The target is a MarR-family DNA-binding transcriptional regulator from Sphingomonas. Its binding site is a mostly helical surface where aromatic and aliphatic side chains lie among charged ones.

Target sequence: MEDKLGVRGTELFDEVDARLSEIKRLFTQFAGDAPAAAGESPVGSFGRLELARMILWGRTLLEREVAKDLFADPAFNILLTLYVNRADGKDVSTSAACTASGVPTTTALRWINALARRGMIHKRSLATDRRFTYLELTEKTGTALDRYFDLILDRAAHPTAP

The starting design is a three-helix minibinder of 71 residues: SRREVEELSLGLVGAAVEIARSDKIFTREEAYEIVRDHVRAENPGASDRQVRIVSLVLLPFVARVNRRKAQ

The two are predicted to dock like this:
Amino acid sequence: MEDKLGVRGTELFDEVDARLSEIKRLFTQFAGDAPAAAGESPVGSFGRLELARMILWGRTLLEREVAKDLFADPAFNILLTLYVNRADGKDVSTSAACTASGVPTTTALRWINALARRGMIHKRSLATDRRFTYLELTEKTGTALDRYFDLILDRAAHPTAP
Amino acid sequence: SRREVEELSLGLVGAAVEIARSDKIFTREEAYEIVRDHVRAENPGASDRQVRIVSLVLLPFVARVNRRKAQ
Repeated sequence: MEDKLGVRGTELFDEVDARLSEIKRLFTQFAGDAPAAAGESPVGSFGRLELARMILWGRTLLEREVAKDLFADPAFNILLTLYVNRADGKDVSTSAACTASGVPTTTALRWINALARRGMIHKRSLATDRRFTYLELTEKTGTALDRYFDLILDRAAHPTAP
Repeated sequence: SRREVEELSLGLVGAAVEIARSDKIFTREEAYEIVRDHVRAENPGASDRQVRIVSLVLLPFVARVNRRKAQ
């Protein structure tokens, strides 16, 4: 009985490896197509926005292509999406945030409402059409995310002392 | 850069899958080595800082997976 579940879990992870290999191949293809400045030595400019995008993209790949039940974090996905779009000057509709959450719309709306109640996001309406709503990080939450990313970047820059 | 973000994301995913697929409970140091190997498979020139960034991001996931394995 336990072997049945373990065998099924093993087969799932084998499929995951195949999907990961396909994603790696596509990434290699894109890198080969880009006219890169060979020999250019870019400075270490990996900051808050790059870190947020890395996490968001990695989580999206894991949740959608690999194993949703192991990687789901709807609130964090919503907050990351708002964070990176704020930096790009882009509004995020409630519908887009629901999609970004990685869970069905009804569940995603519950998360959005919980985040709003906790003062982590604002729900806004368009002046020209109040049926369209969009979401924004509160200033407090934006600052908290900045601090979280700064902590990671600072810890990565300084090796841990024994 | 966008290429750097993509390479690190793939390293993150590869490491996460390996850790989740195993029945072993990994220490922080063992998880770091797994992260290093995946990140540098995507970019052999990845710096120690880039490896540490991915490792730090993955720590909560490693802890969660380890709790599941222990239960």

None of these binders has been made or assayed, so all structures and effects on binding are predictions.

At the start, the binder's first helix runs across target residues F46, M54, W57, L62 and F13. Its third helix reaches from target A156 and I152 to F71 and L70, while E42 on its second helix forms a salt bridge with target K24. Each variant is built on the current lead and compared with it, beginning with this design.

What happens with E to L at position 6, R to G at position 21, I to Y at position 53 and V to M at position 57? By the model, the variant is far less likely to bind. It cannot be placed reliably, so only the old contacts offer clues. Binder I53 and V57 sit against a hydrophobic patch that includes target F46, M54 and I152, where larger side chains may not fit. Glycine also cannot keep the salt bridge from binder R21 to target D17.

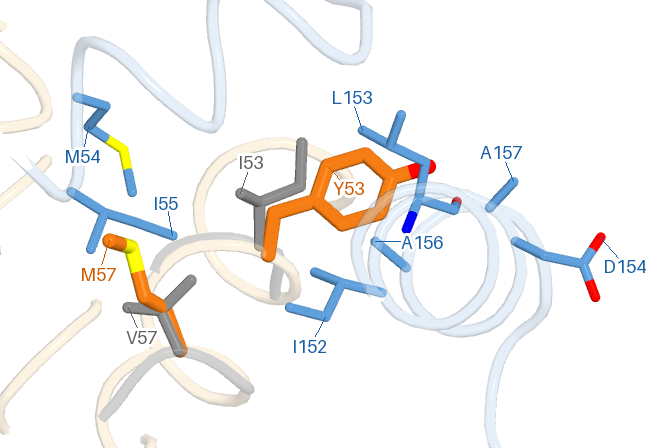
I to Y at position 53 and V to M at position 57 are overlaid on the earlier pose near target M54, I152 and L153, with old side chains gray, new ones orange and target residues blue. Dashes in these pictures mark polar contacts in a single prediction; the description keeps to bonds found in a majority of the models.

How does the binder take V to I at position 13 with R to M at position 49? Predicted binding becomes much less likely. Binder M49 adds a contact with target V43, but I13 loses target L20, and binder S9 loses its hydrogen bond to the backbone of target M54. One extra carbon at position 13 may be enough to unseat the first helix.

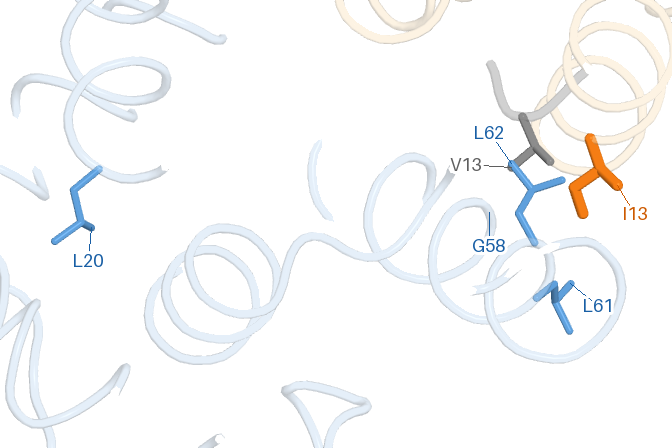
V to I at position 13 is shown with target L20, G58, L61 and L62.

What about E to H at position 6, L to F at position 10, R to F at position 28 and V to I at position 54? The model rates this variant far less likely to bind. Binder F10 gains target L20, I23 and K24, yet binder V57 loses target M54 and I152. Added packing on one helix may come at the expense of another.

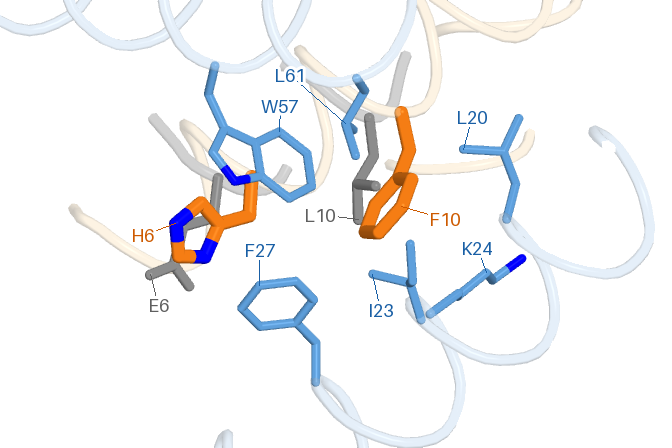
L to F at position 10 and E to H at position 6 appear beside target L20, K24, F27 and W57.

Where do R to F at position 3, H to R at position 38, R to G at position 49 and L to F at position 56 leave the design? It is much less likely to bind, according to the model. Binder positions 3 and 38 make no lasting contact either way. On the third helix, G49 only grazes the target, F56 loses target A156, and the binder shifts, suggesting that this helix has lost support.

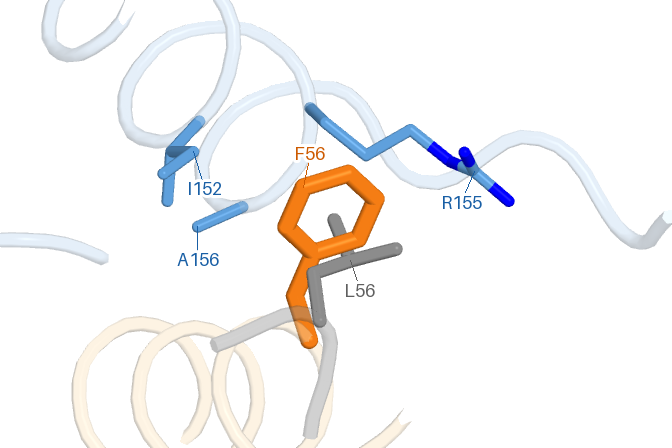
L to F at position 56 is drawn with target I152, R155 and A156.

What follows from V to A at position 5, E to F at position 6, R to F at position 49 and Q to H at position 50? The variant is more likely to bind, by the model, and becomes the current lead. Binder F49 and H50 both gain contact with target F46. Binder A5 trades target R53 for W57, and F6 replaces a charge with a ring beside target F27 and W57. These aromatic surroundings plausibly suit the new rings, though no single substitution can take the credit.

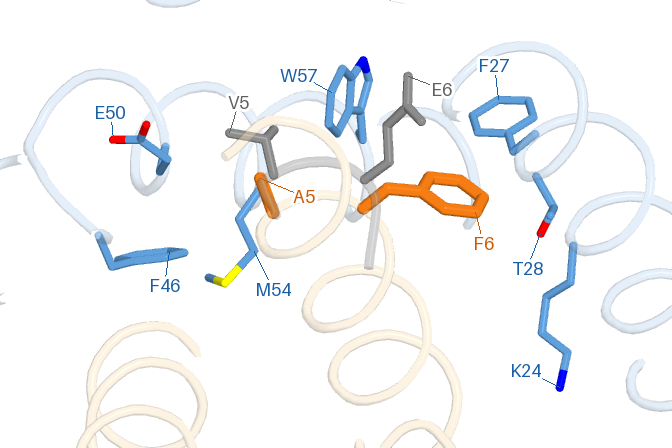
V to A at position 5 and E to F at position 6 are shown near target F27, M54 and W57.

How do F to A at position 6 and R to N at position 21 compare? The modelled chance of binding is about the same, and the current lead stays. Binder A6 still touches target F27 and W57, while N21 only brushes target F13. In this pairing, neither the ring nor the arginine seems essential.

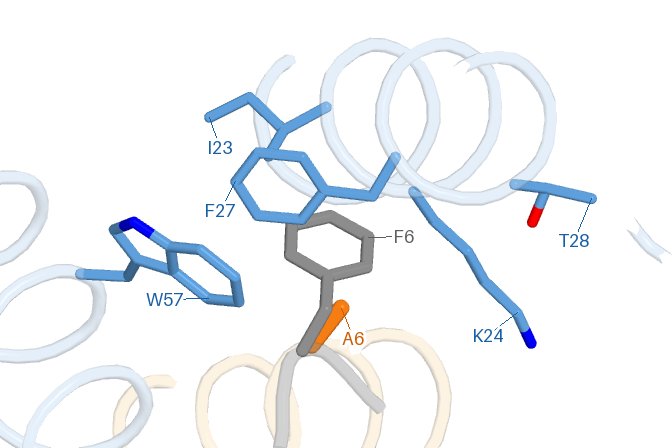
F to A at position 6 appears with target F27 and W57.

What comes of A to S at position 5, L to V at position 12, A to G at position 20 and V to F at position 54? Binding is far less likely in the model, which finds no convincing placement. Serine brings a polar group to where binder A5 meets target M54 and W57, glycine tends to weaken helices, and binder F54 may crowd target M54. Any of these could contribute.

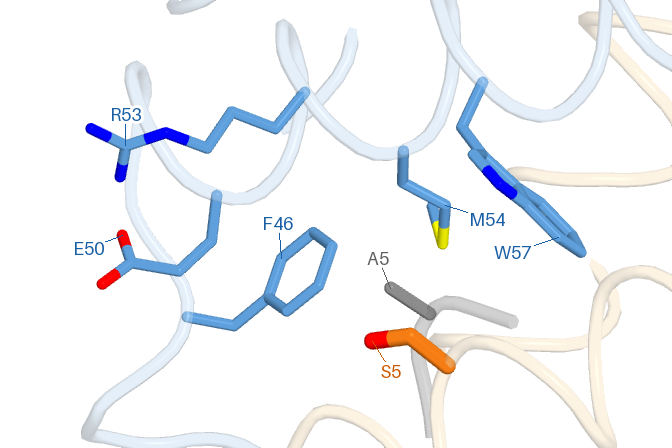
A to S at position 5 is drawn among target E50, M54 and W57.

And if the substitutions are V to F at position 17 and V to L at position 54? This variant is predicted to be much less likely to bind, and its position on the target is uncertain. In the current lead, binder V17 lies against target F13 and V66, and binder V54 against target M54. Both replacements add bulk, so at least one site probably lacks room.

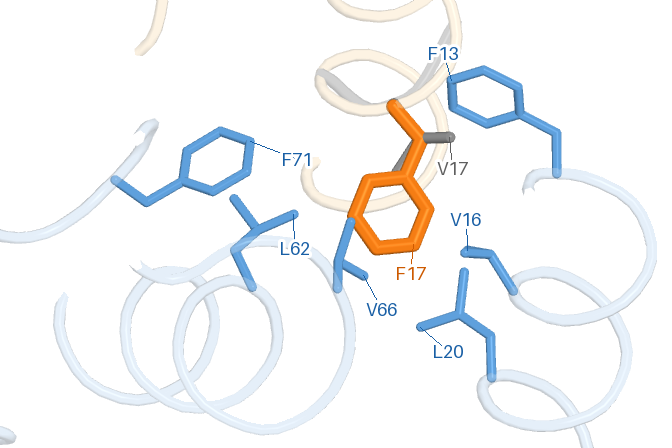
V to F at position 17 is overlaid on the earlier pose near target F13, V16 and V66.

How does a variant fare with F to A at position 6, L to R at position 10, R to D at position 21 and I to A at position 53? It is far less likely to bind, by the model, and yields no dependable complex. Alanine probably cannot fill the space that binder I53 occupies among target F46, M54, I152, L153 and A156. Like charges may also repel, with binder R10 near target K24 and binder D21 near target D17.

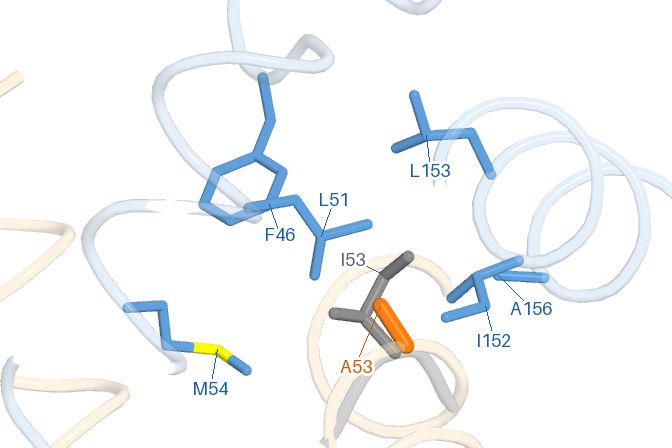
I to A at position 53 is laid onto the earlier pose among target F46, M54, I152 and L153.

What if F to A at position 6 is paired with L to I at position 8? The predicted likelihood of binding falls sharply. Binder I8 keeps target M54 but loses F46, and binder A6 now scarcely reaches target F27. Since alanine at position 6 is tolerated alongside N21, suspicion falls on the differently branched isoleucine, or on the combination.

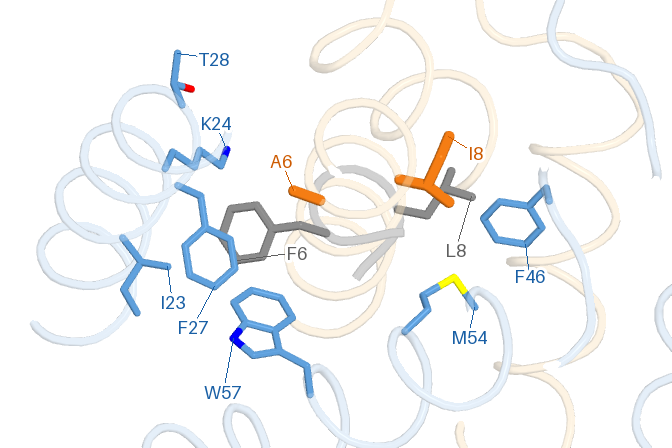
F to A at position 6 and L to I at position 8 appear with target F27, F46, M54 and W57.

What is the effect of R to W at position 21 with E to S at position 42? The model finds binding much less likely and cannot settle on a placement. Serine gives up the salt bridge from binder E42 to target K24, and tryptophan may be too bulky beside target F13. The two effects cannot be separated here.

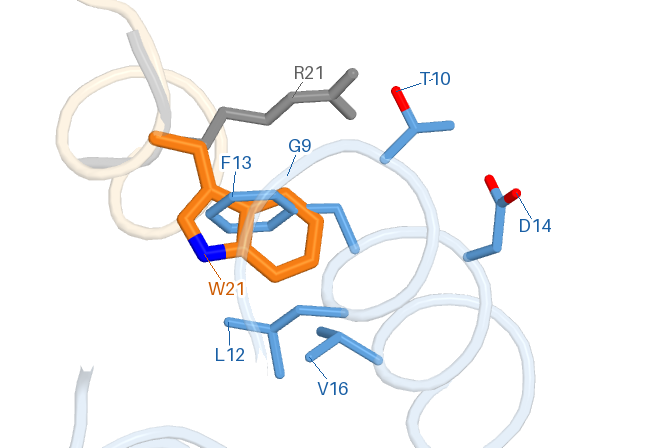
R to W at position 21 is overlaid on the earlier pose near target F13 and V16.

How do L to I at position 12, Y to H at position 32, F to R at position 49 and L to Y at position 56 play out? Together they make binding far less likely, by the model. Binder R49 keeps target A156 but loses V43, F46 and A157, and binder H32 loses target P162. Binder Y56 gains a hydrogen bond to the backbone of target R155, but both it and I53 lose target I152. The new bond apparently cannot repay the lost packing.

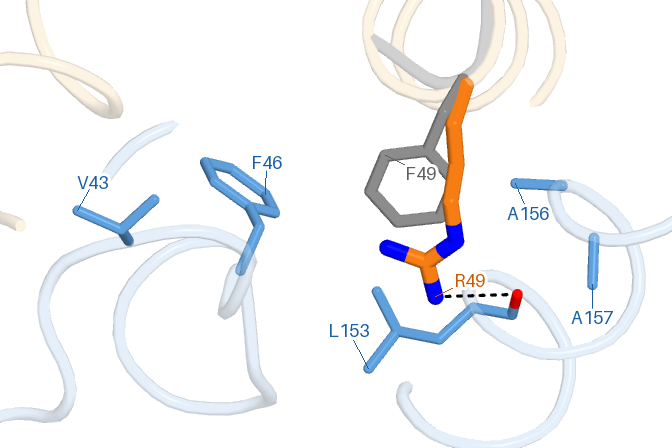
F to R at position 49 is shown with target V43, F46, A156 and A157.

What do F to K at position 61 and R to Y at position 68 do? They leave the design much less likely to bind in the model. Binder F61 rests on target F71 and binder R68 on target L70, whereas neither replacement holds a contact. The binder shifts, suggesting that this end of the third helix helps position the rest.

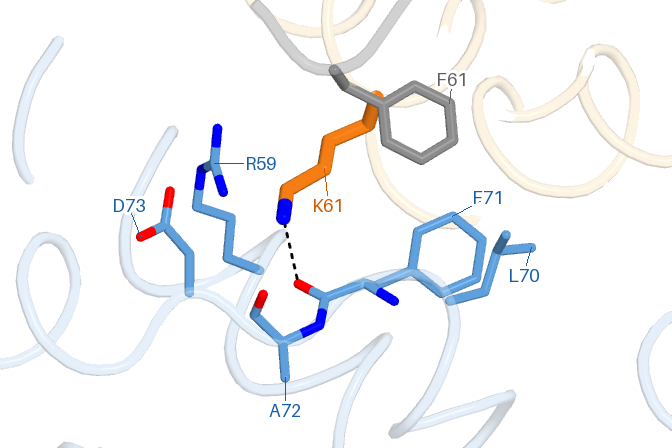
F to K at position 61 is drawn near target R59, L70 and F71.

What about E to Q at position 29 with I to S at position 53? By the model, binding is far less likely. Binder position 29 makes no stable contact before or after, while S53 only skims the hydrophobic pocket that I53 fills. The small, polar serine is therefore the likelier cause.

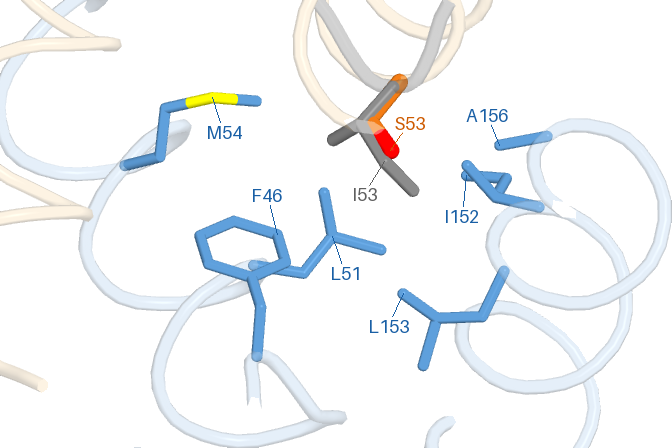
I to S at position 53 appears among target F46, M54, I152 and A156.

How does the design respond to A to I at position 16 and R to K at position 64? It is more likely to bind, the model predicts, and both substitutions pass into the current lead. Binder I16 keeps target L62 and also reaches F71, while binder K64 lies against target L70 instead of hydrogen-bonding to its backbone. Binder F61 also gains target R59 and L62. Isoleucine plausibly fills spare hydrophobic space, although neither substitution is tested alone.

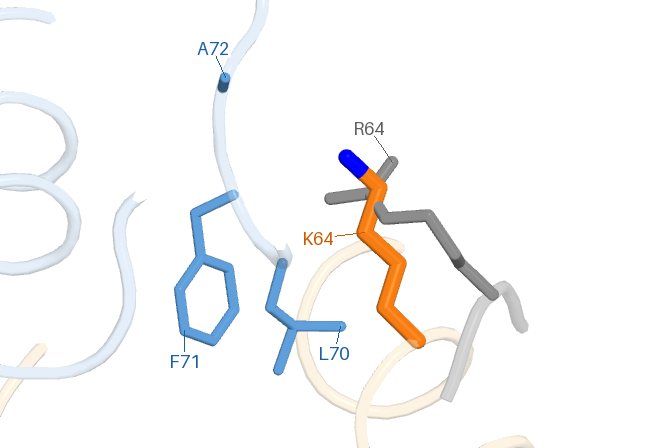
R to K at position 64 is shown beside target L70, F71 and A72.

What results from R to E at position 2, F to V at position 49, A to Y at position 70 and Q to E at position 71? The variant is about as likely to bind, by the model, and is not carried forward. Binder E2 turns a like-charge encounter with target R53 into a salt bridge but gives up the bridge to target D88. Binder V49 loses target F46 and A157, and the new residues at 70 and 71 make no lasting contact. Gains and losses may cancel.

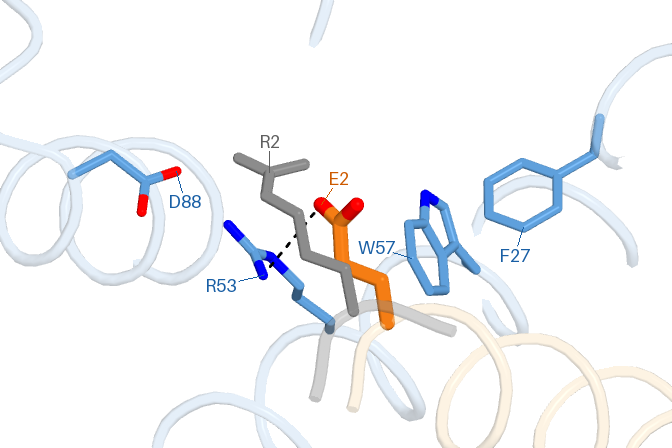
R to E at position 2 is drawn with target R53, W57 and D88.

Where do I to N at position 53 and F to W at position 61 take the binder? Its computed chance of binding drops steeply, and no reliable arrangement emerges. Asparagine would put a polar amide in the pocket by target F46 and I152, while tryptophan may overfill the space among target R59, L62 and F71.

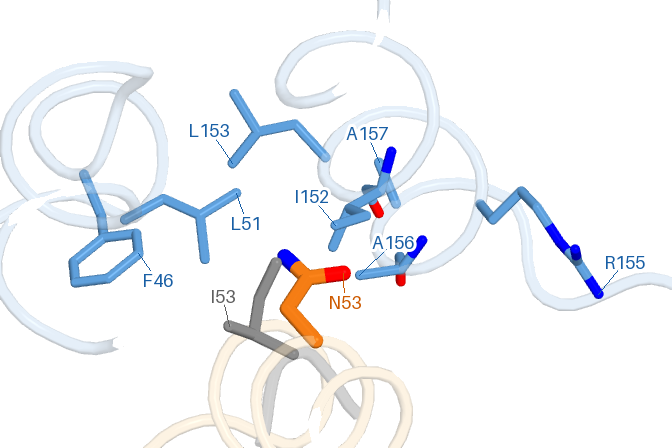
I to N at position 53 is laid onto the earlier pose near target F46, I152 and L153.

What happens at the binder's tail with K to E at position 69 and Q to E at position 71? The model judges binding far less likely and gives no trustworthy placement. Both original residues only brush target K4, so the contacts do not explain so large an effect. E71 is tolerated in an earlier variant, which points tentatively to position 69 or the combined change in charge.

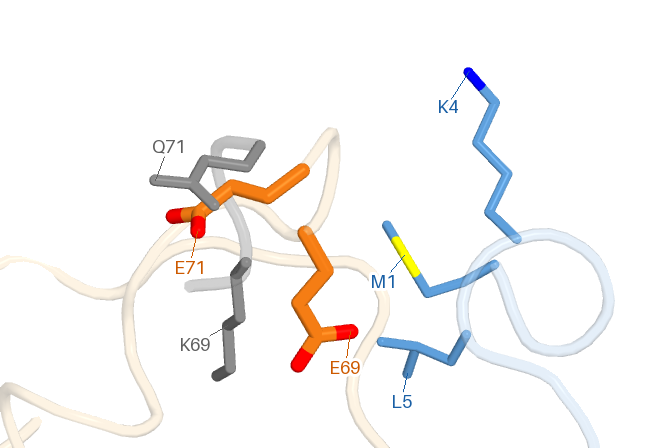
K to E at position 69 and Q to E at position 71 appear near target M1, K4 and L5.

How do E to M at position 4, L to V at position 8, I to L at position 53 and R to Y at position 68 turn out? This variant is much less likely to bind, by the model. Binder M4 settles against target F46 as V8 loses it, and binder L53 trades target M54 for L51. Binder Y68 gains a backbone hydrogen bond with target K4, but the salt bridges to target D69 and D17 disappear. Hydrophobic character alone seems insufficient when shape and charge pairing change.

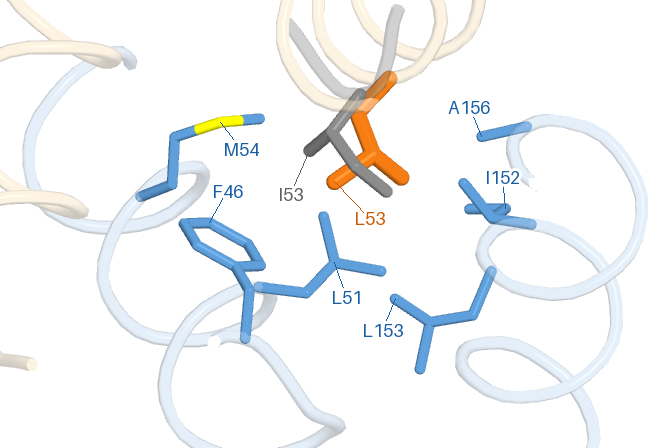
I to L at position 53 is shown among target F46, L51, M54 and I152.

The best design overall carries V to A at position 5, E to F at position 6, A to I at position 16, R to F at position 49, Q to H at position 50 and R to K at position 64.

Final sequence: SRREAFELSLGLVGAIVEIARSDKIFTREEAYEIVRDHVRAENPGASDFHVRIVSLVLLPFVAKVNRRKAQ

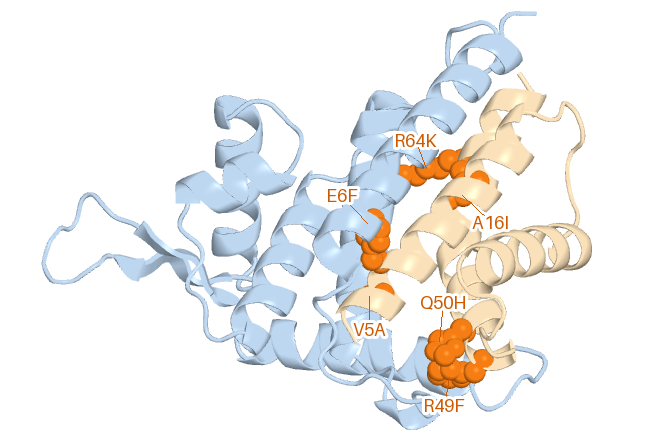
The whole final complex is shown with the target pale blue, the binder pale orange and side chains that differ from the start as orange spheres.

The predictions favor closely fitted hydrophobic side chains on the binder's first and third helices, though the grouped substitutions make each preference an inference. The most consistent case is isoleucine at position 53, among target F46, M54, I152, L153 and A156. Around it, the favored designs keep binder L8, L56 and V57, with compact valines at 13, 17 and 54. Binder I16 and F61 cover target L62 and F71, with K64 beside target L70. Binder A5, F6, F49 and H50 suit the surface around target F27, W57 and F46, although positions 6 and 49 accept smaller nonpolar residues in some combinations.

At the edges, the predictions favor complementary charges, with binder E42 at target K24 and binder R68 at target D69. They argue against replacing I53, putting isoleucine or valine at position 8, enlarging the closely packed valines, introducing glycine into the contact helices, and placing glutamate at both 69 and 71.